Sequence Changes in a Minibinder Modelled Against a Universal Stress Protein

The target was a universal stress protein from Alphaproteobacteria, and the sequence used may represent one domain of it: MYKKIIVAMALDHGIGAKALDVARSLKADGGEIYAVHVYEPLQGSVSAFVSEEAVNNALQKVKDALAERTRDAADVEGVLLKGHSGRAIADHAREVGADCIIIGSHKPGLRDFLIGSTAARVMRHAHCSVHLLR
The binder was an 84-residue helical minibinder, which began as: MKKKKKSKKIIKLFNALFEQAKKTDNSTLVFFILVDELSKKGFKGFNKRAKREILEIAKKYRHFFEDNPPYYEKLLEKLKEKLN

A model of the two together, with the target as the first chain:
């Protein structure tokens, strides 16, 4: 059983609830579950055209979506990270001493049957167990 | 006169947002901004080429929201109508 589990949340439908259920099944008593979403910051050339209010409103929508995914799970904490997708997840897992990362292999794009770049990077860089959900 | 400058600024903004959304693997933040701005401002100020580029990017990113396609398909339909 794992003491600290990171669940990588893409904030699309379907996989999030299953991933949290898996995390609960794998968690030790007194263990922790963190639902983690990574956003990439606006590039400087883009941020010059977007008001800080518009960015803050969008960030709040991201936070609300993450909170909605964890609303009925008092033992789950939502965490929003800024950075490059899979690297940020793997680095955060190392920083907080996570012993498990749960991440979906389901990816948007032209190749739905392939492991997405986020999942691939997590598996490449993670120091701990990685559970890949299909 | 000032309408032309405002339209040019809006086109630049949307192009920049689309370019960043295209480049990032996990661009949920950028996509929320993009969808919100398109919903509020519509497609005024976009020429036919820009509208077509928007449509192509939206199609490419449809897979990003496969579990919730109705909103995305409705946006795609509106884009197609505006191209005609």
């Amino acid at each position: 059983m794992y003491k600290k589990i990171i669940v990588a949340m893409a904030l699309d439908h379907g996989i999030g609830a299953k991933a949290l259920d898996v995390a609960r099944s794998l968690k030790a008593d007194g263990g922790e579950i963190y639902a983690v979403h990574v956003y990439e910051p606006l590039q400087g050339s883009v941020s010059a055209f977007v008001s800080e209010e518009a960015v803050n409103n969008a960030l709040q929508k991201v936070k609300d979506a993450l909170a909605e995914r964890t609303r009925d799970a008092a033992d789950v904490e939502g965490v929003l990270l800024k950075g490059h997708s899979g690297r940020a997840i793997a680095d955060h897992a190392r920083e907080v001493g996570a012993d498990c990362i749960i991440i979906g292999s389901h990816k948007p794009g032209l190749r739905d049957f392939l492991i997405g770049s986020t999942a691939a990077r997590v598996m490449r860089h993670a120091h701990c167990s990685v559970h890949l959900l299909r | 006169m000032k309408k032309k400058k405002k339209s040019k600024k809006i086109i630049k903004l949307f192009n920049a947002l689309f370019e960043q959304a295209k480049k990032t693997d996990n661009s949920t933040l950028v996509f929320f901004i993009l969808v919100d701005e398109l919903s509020k401002k519509g497609f005024k100020g976009f020429n036919k080429r820009a509208k077509r580029e928007i449509l192509e990017i939206a199609k490419k990113y449809r897979h990003f929201f496969e579990d919730n396609p109705p909103y995305y398909e409705k946006l795609l339909e509106k884009l197609k109508e505006k191209l005609n």

The modelled site combined a hydrophobic surface with polar and charged edges. Target residues V46, F49, V55, A58, L59 and V62 lay on helices, Y39 on a strand, and L42 and V50 in loops. Around them were the charged residues E53, K61 and R69, and the loop residues D12, H13 and K107.

The starting binder met this site mainly through its first two helices. On helix 1, K12 and L13 packed against target F49, A16 and L17 against V46, and Q20 against L42 and Q43. On helix 2, L29, F32 and I33 covered the hydrophobic patch, while D36 formed a salt bridge with K61. Between these helices, D25 and N26 made hydrogen bonds, and in a later loop D67 and N68 touched H13.

All structures and binding outcomes described here came from computational prediction; none was measured in an experiment. Each variant was compared with the parent sequence, meaning the best-ranked design up to that point.

1. D36->E/E66->L left predicted binding unchanged, so the parent sequence was retained. Binder residue 36 lies on helix 2, where D36 already formed a salt bridge with target K61. E36 kept that bridge and added packing against A54 and N57. Residue 66 is in a loop and had no steady target contact as either E or L. The neutral result was probably due to the unchanged charge at position 36, since D and E are both acidic.

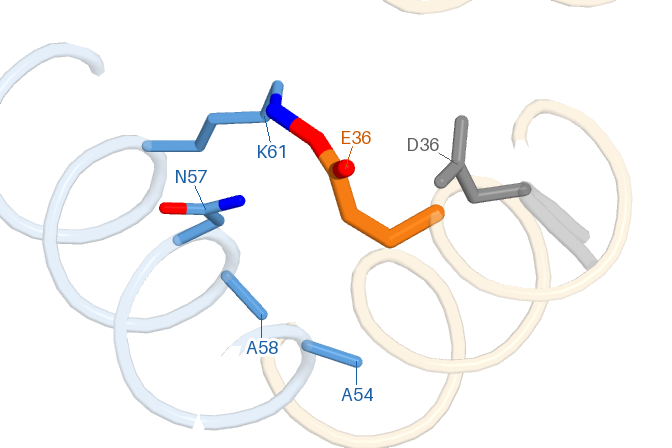
Close-up of D36->E, with the old side chain in gray, the new one in orange and target residues A54, N57, A58 and K61 in blue. In every panel, a dashed line is a polar contact in that particular model; the description keeps to bonds found in a majority of the models.

2. T24->W/D36->L was disfavored by the calculation, and the parent sequence stood. T24, near the end of helix 1, had packed against target E40, and D36 had paired with K61. The variant gave no reliable modelled interface, so its new contacts could not be described. Leucine has no charge to offer K61, and tryptophan is far bulkier than threonine. Either difference may have contributed, but the two changes were not separated.

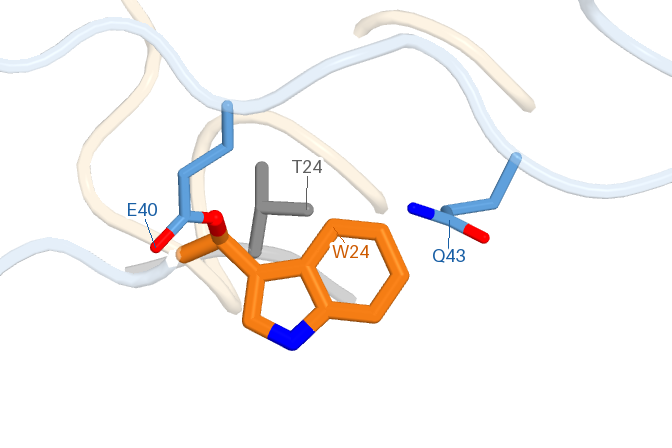
Close-up of T24->W, with target residues E40 and Q43.

3. F32->E had no clear predicted effect, and F32 remained in the parent sequence. On helix 2, F32 had packed against target A58, K61 and V62. E32 still touched A58 and K61 but lost V62, and it formed a salt bridge with K61. That new charge pairing may have offset the lost hydrophobic contact. Elsewhere, the side-chain hydrogen bonds from D25 and N26 to the backbones of T118 and V38 disappeared, while the binder backbone at A21 and T24 gained hydrogen bonds to K107.

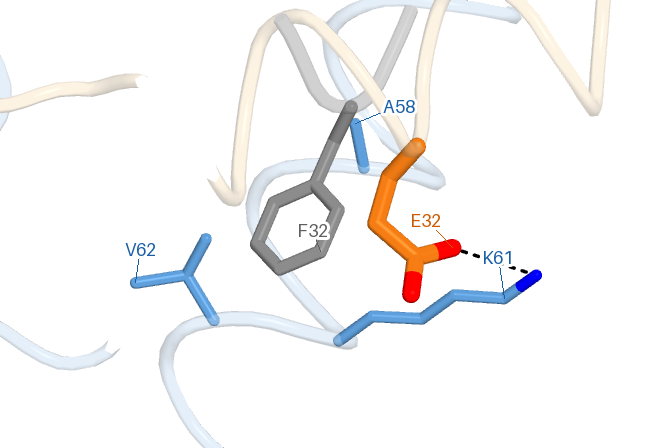
Close-up of F32->E, with target residues A58, K61 and V62.

4. N26->T ranked lower than the parent sequence, which was therefore kept. N26 sits in the loop between helices 1 and 2, where its side chain had hydrogen-bonded to the backbone of target V38. Threonine is also polar, but it is smaller and lacks asparagine's amide group. No dependable pose was obtained for this variant, so the contacts could not show why the prediction worsened.

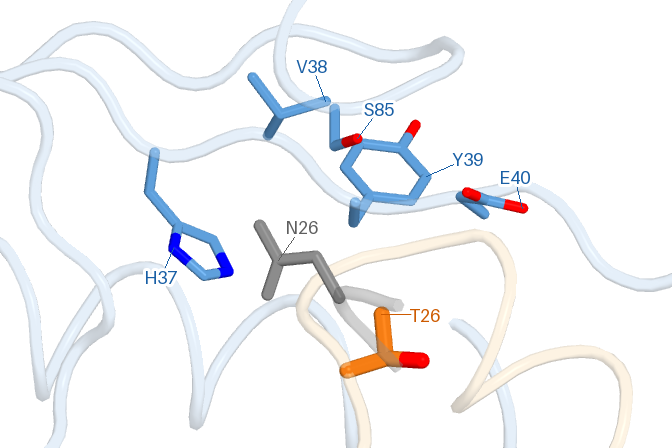
Close-up of N26->T, with the variant laid onto the earlier design's pose and target residues H37, V38, Y39, E40 and S85.

5. V30->A/F32->I ranked level with the parent sequence, and neither change was carried forward. V30, on helix 2, had only grazed target L42, and A30 made no steady contact. I32 kept the packing of F32 against A58 and K61 but lost V62. Isoleucine is still hydrophobic, which may explain why the smaller side chain was tolerated. There were also shifts elsewhere, including new packing of E37 against A54 and loss of the D25 hydrogen bond to the T118 backbone.

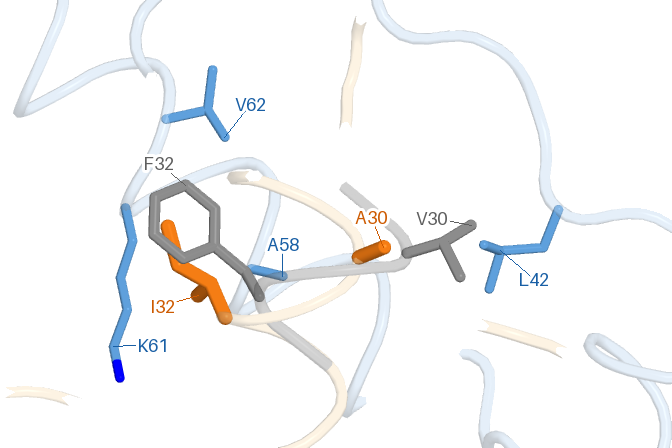
Close-up of V30->A and F32->I, with target residues L42, A58, K61 and V62.

6. T28->V/L29->F was favored by the calculation, and both changes entered the parent sequence. At the start of helix 2, T28 had made only marginal contact with target H37 and V62, whereas V28 packed against L11 and D12. L29 had already packed against Y39, A58 and L59; F29 kept these contacts and added L42, V55 and V62. The larger aromatic side chain probably covered more of the hydrophobic patch. The pair was not tested separately, and E37 also gained packing against V50 and a hydrogen bond to the S51 backbone.

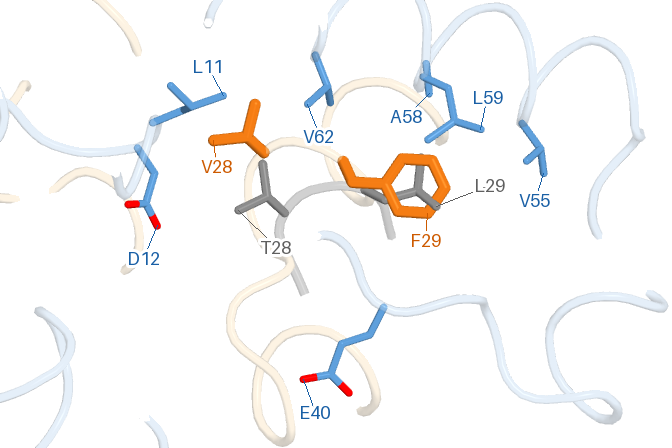
Close-up of T28->V and L29->F, with target residues L11, D12, E40, V55, A58, L59 and V62.

7. D67->N/K78->V had a positive predicted effect, and the parent sequence was updated with both. Residue 67 is in the loop before helix 4, and residue 78 is on that helix. Neither had a steady target contact before or after the change. Each substitution removed a charge, one negative and one positive, but the modelled contacts did not explain the improvement or show which change mattered.

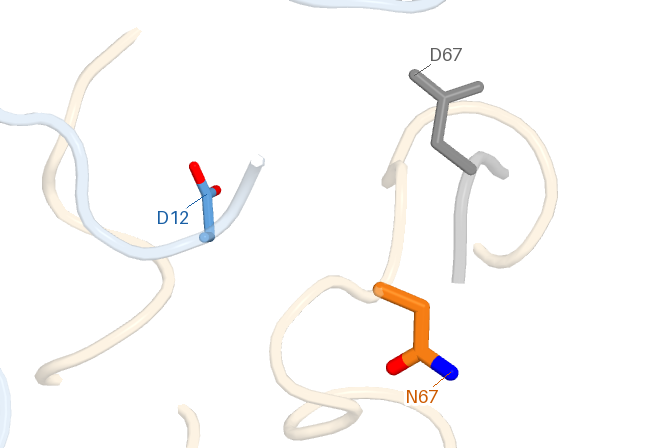
Close-up of D67->N, with the old binder laid onto the new pose and target residue D12.

8. Q20->H/D36->E ranked higher, and both changes were carried forward. In this parent, Q20 on helix 1 had only slight contact with target E40. H20 packed against E40 and L42, and its side chain hydrogen-bonded to the E40 backbone. On helix 2, D36 had packed against A54 and N57 and hydrogen-bonded to N57, without the salt bridge to K61 seen in the starting design. E36 kept those contacts and restored the bridge, perhaps because its side chain is longer. The benefit could not be divided between the two changes.

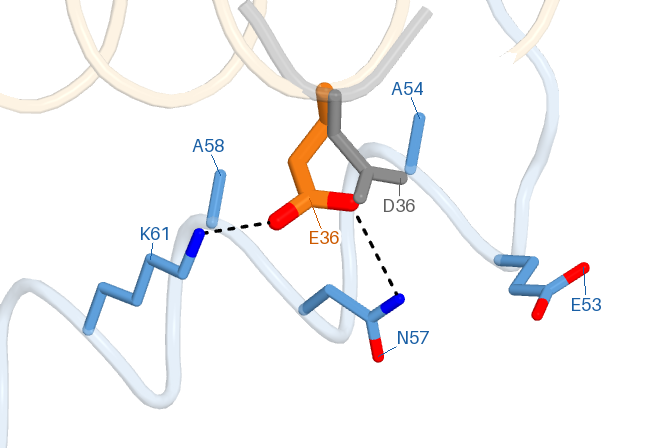
Close-up of D36->E, with target residues E53, A54, N57, A58 and K61.

9. E37->P/N68->G reduced predicted binding, and the parent sequence was left as it was. On helix 2, E37 had packed against target V50 and A54 and hydrogen-bonded to the S51 backbone. P37 made no steady contact. N68, in the loop before helix 4, had none either, and G68 came only marginally close to D12 and H13. Proline fits poorly within a helix, a likely contributor here, as neighboring E36 also lost its contacts with A54 and N57. The effect of G68 was not isolated.

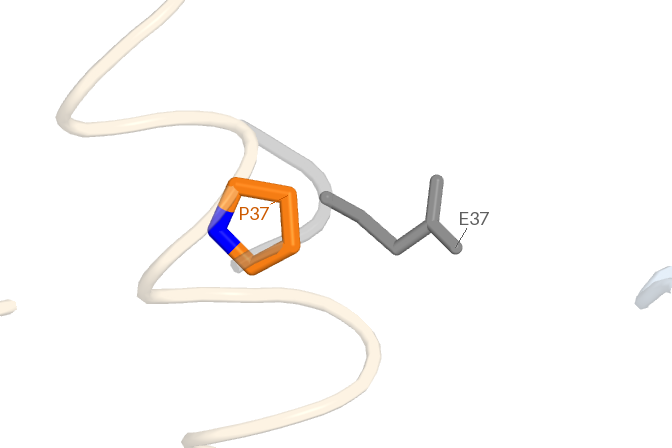
Close-up of E37->P, with the old binder laid onto the new pose and no target residue close enough to be drawn.

10. N68->Y produced no meaningful change in predicted binding, so N68 was retained. This loop residue had lacked a steady target contact, while Y68 packed against D12, H13 and R69. The added aromatic side chain therefore increased contact without improving the ranking. The contacts alone did not reveal what offset them.

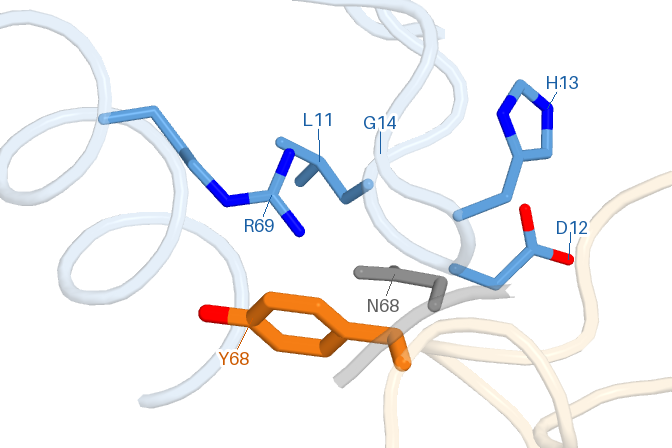
Close-up of N68->Y, with target residues L11, D12, H13, G14 and R69.

11. N26->D was predicted to bind about as well as the parent sequence, which remained in place. N26 had hydrogen-bonded to target H37 and to the backbone of V38. D26 kept only marginal contact with H37, V38 and Y39, and Y71 elsewhere lost its packing against D12. Aspartate is close to asparagine in size, which may have helped the loop accept it. Losing these particular hydrogen bonds was evidently not enough to lower the ranking.

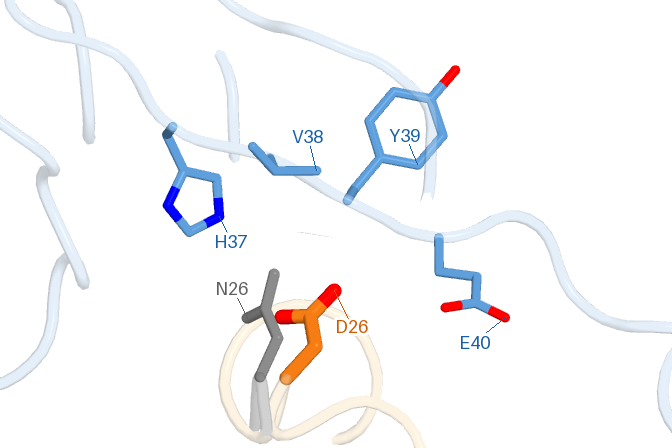
Close-up of N26->D, with target residues H37, V38, Y39 and E40.

12. K9->Q/L13->M improved predicted binding, and both changes joined the parent sequence. These residues lie on helix 1. K9 had no steady contact, whereas Q9 packed against target F49. L13 had packed against F49, and M13 did so while also reaching V50. Methionine's long, hydrophobic side chain suits such a surface, though Q9 may have contributed as well. I33 also gained packing against V55, and the binder backbone at N68 formed a hydrogen bond to R69.

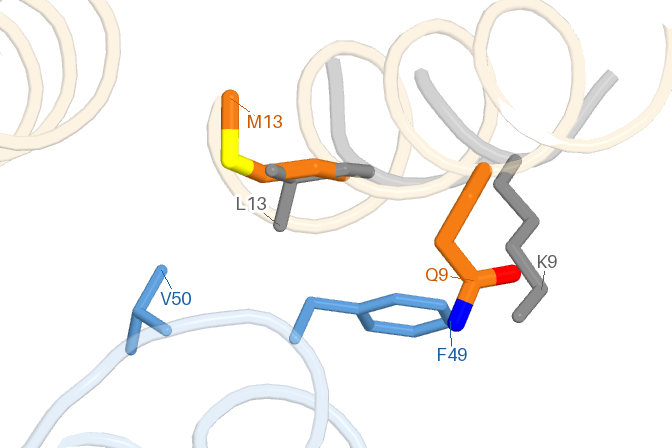
Close-up of K9->Q and L13->M, with target residues F49 and V50.

13. N26->Q/E37->D had a negative predicted effect, and the parent sequence was not altered. N26 had hydrogen-bonded to target H37 and the V38 backbone; the longer Q26 instead packed against Y39 and E40 and hydrogen-bonded to the E40 backbone. E37 had packed against V50 and A54 and hydrogen-bonded to S51, through both its side chain and its backbone. D37 kept only the V50 packing, possibly because aspartate is shorter. L17 also lost V50, and the paired design left the cause of the lower ranking unresolved.

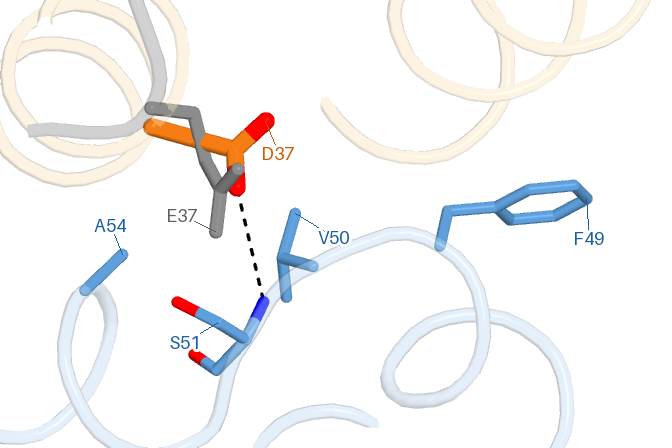
Close-up of E37->D, with target residues F49, V50, S51 and A54.

14. P70->D ranked above the parent sequence and was carried forward. Position 70 begins helix 4, and neither P70 nor D70 touched the target steadily. Other contacts rearranged: N26 exchanged its hydrogen bond to H37 for one to the E40 backbone, N67 packed against H13 and G14, and E66 lost its packing against D12 and H13. The change introduced a negative charge, but the contacts did not establish why it helped.

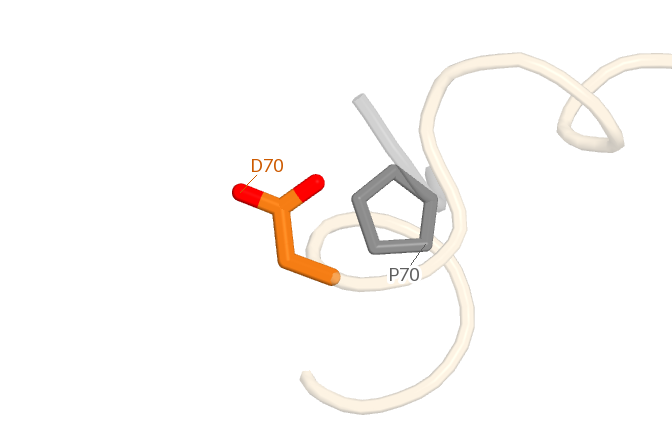
Close-up of P70->D, with no target residue close enough to be drawn.

15. E37->R/K40->L was disfavored by the calculation, and the parent sequence was kept. R37 had only marginal contact with target F49 and A54, in place of E37's packing against V50 and A54 and its hydrogen bonds to S51. Farther along helix 2, K40 had formed a salt bridge with E53. L40 packed against E53 and A54 but, being uncharged, could not preserve that bridge. This loss may have contributed, although E37->R was made at the same time and contacts from S27, F29 and I33 were also lost.

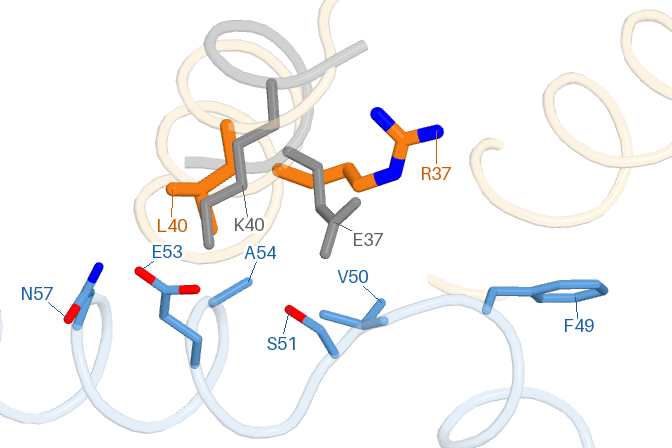
Close-up of E37->R and K40->L, with target residues F49, V50, S51, E53, A54 and N57.

16. S27->V/E37->V left the predicted ranking essentially unchanged, and the parent sequence was retained. S27, at the start of helix 2, had hydrogen-bonded to target D12, but V27 made no steady contact. V37 lost the hydrogen bonds to S51 and only skimmed V50 and A54. New contacts to H13 formed through N67, P69 and D70, and may have compensated for the lost polar contacts.

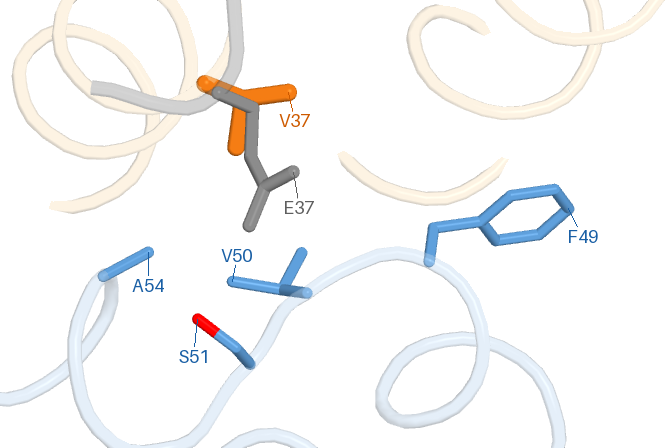
Close-up of E37->V, with target residues F49, V50, S51 and A54.

The best-ranked design overall was the parent sequence established by P70->D. It ranked far above the starting binder, and its interface was predicted with confidence: MKKKKKSKQIIKMFNALFEHAKKTDNSVFVFFILVEELSKKGFKGFNKRAKREILEIAKKYRHFFENNPDYYEKLLEVLKEKLN

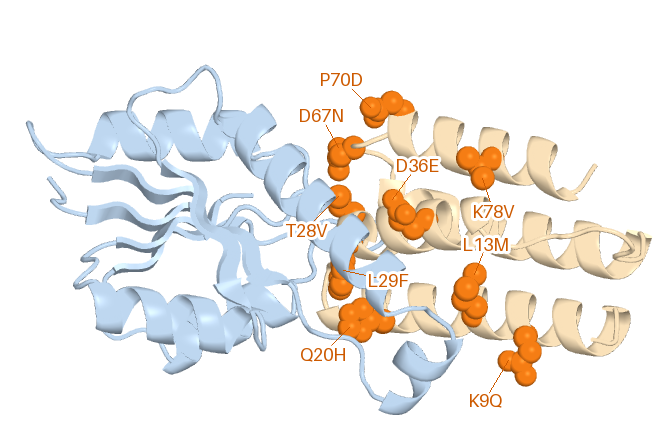
The whole final complex, with the target in pale blue, the binder in pale orange and the side chains that differ from the start as orange spheres.

Taken together, the predictions favored a binder whose first two helices cover the target's hydrophobic patch while placing charged and polar groups at its edges. On helix 1, position 13 called for a hydrophobic side chain able to reach F49 and V50, and methionine appeared in a favored pair. Histidine at position 20 was also part of a favored pair, with contacts to E40 and L42. On helix 2, F29 offered broad contact with Y39, V55, A58, L59 and V62, although its benefit was not separated from that of V28. Position 32 was more permissive, with phenylalanine, glutamate and isoleucine giving similar rankings.

Charge mattered most plausibly at positions 36 and 40. An acid at 36 could pair with K61, and lysine at 40 could pair with E53; leucine at either position occurred only in disfavored pairs. At position 37, proline, aspartate and arginine all appeared in disfavored pairs, but valine was tolerated alongside V27, so glutamate's hydrogen bonds did not appear indispensable. In the loop, N26 was a sound choice: threonine alone was disfavored, aspartate was neutral, and glutamine appeared in a disfavored pair. Changes at 67 and 70 accompanied better rankings without a clear contact-based reason.

For this target, the predictions therefore favor keeping hydrophobic residues over the central patch and matching charges to K61 and E53. They advise against proline within helix 2, and give reason for caution about a bulky tryptophan at position 24. They also show that extra contact alone, as with Y68, need not improve predicted binding.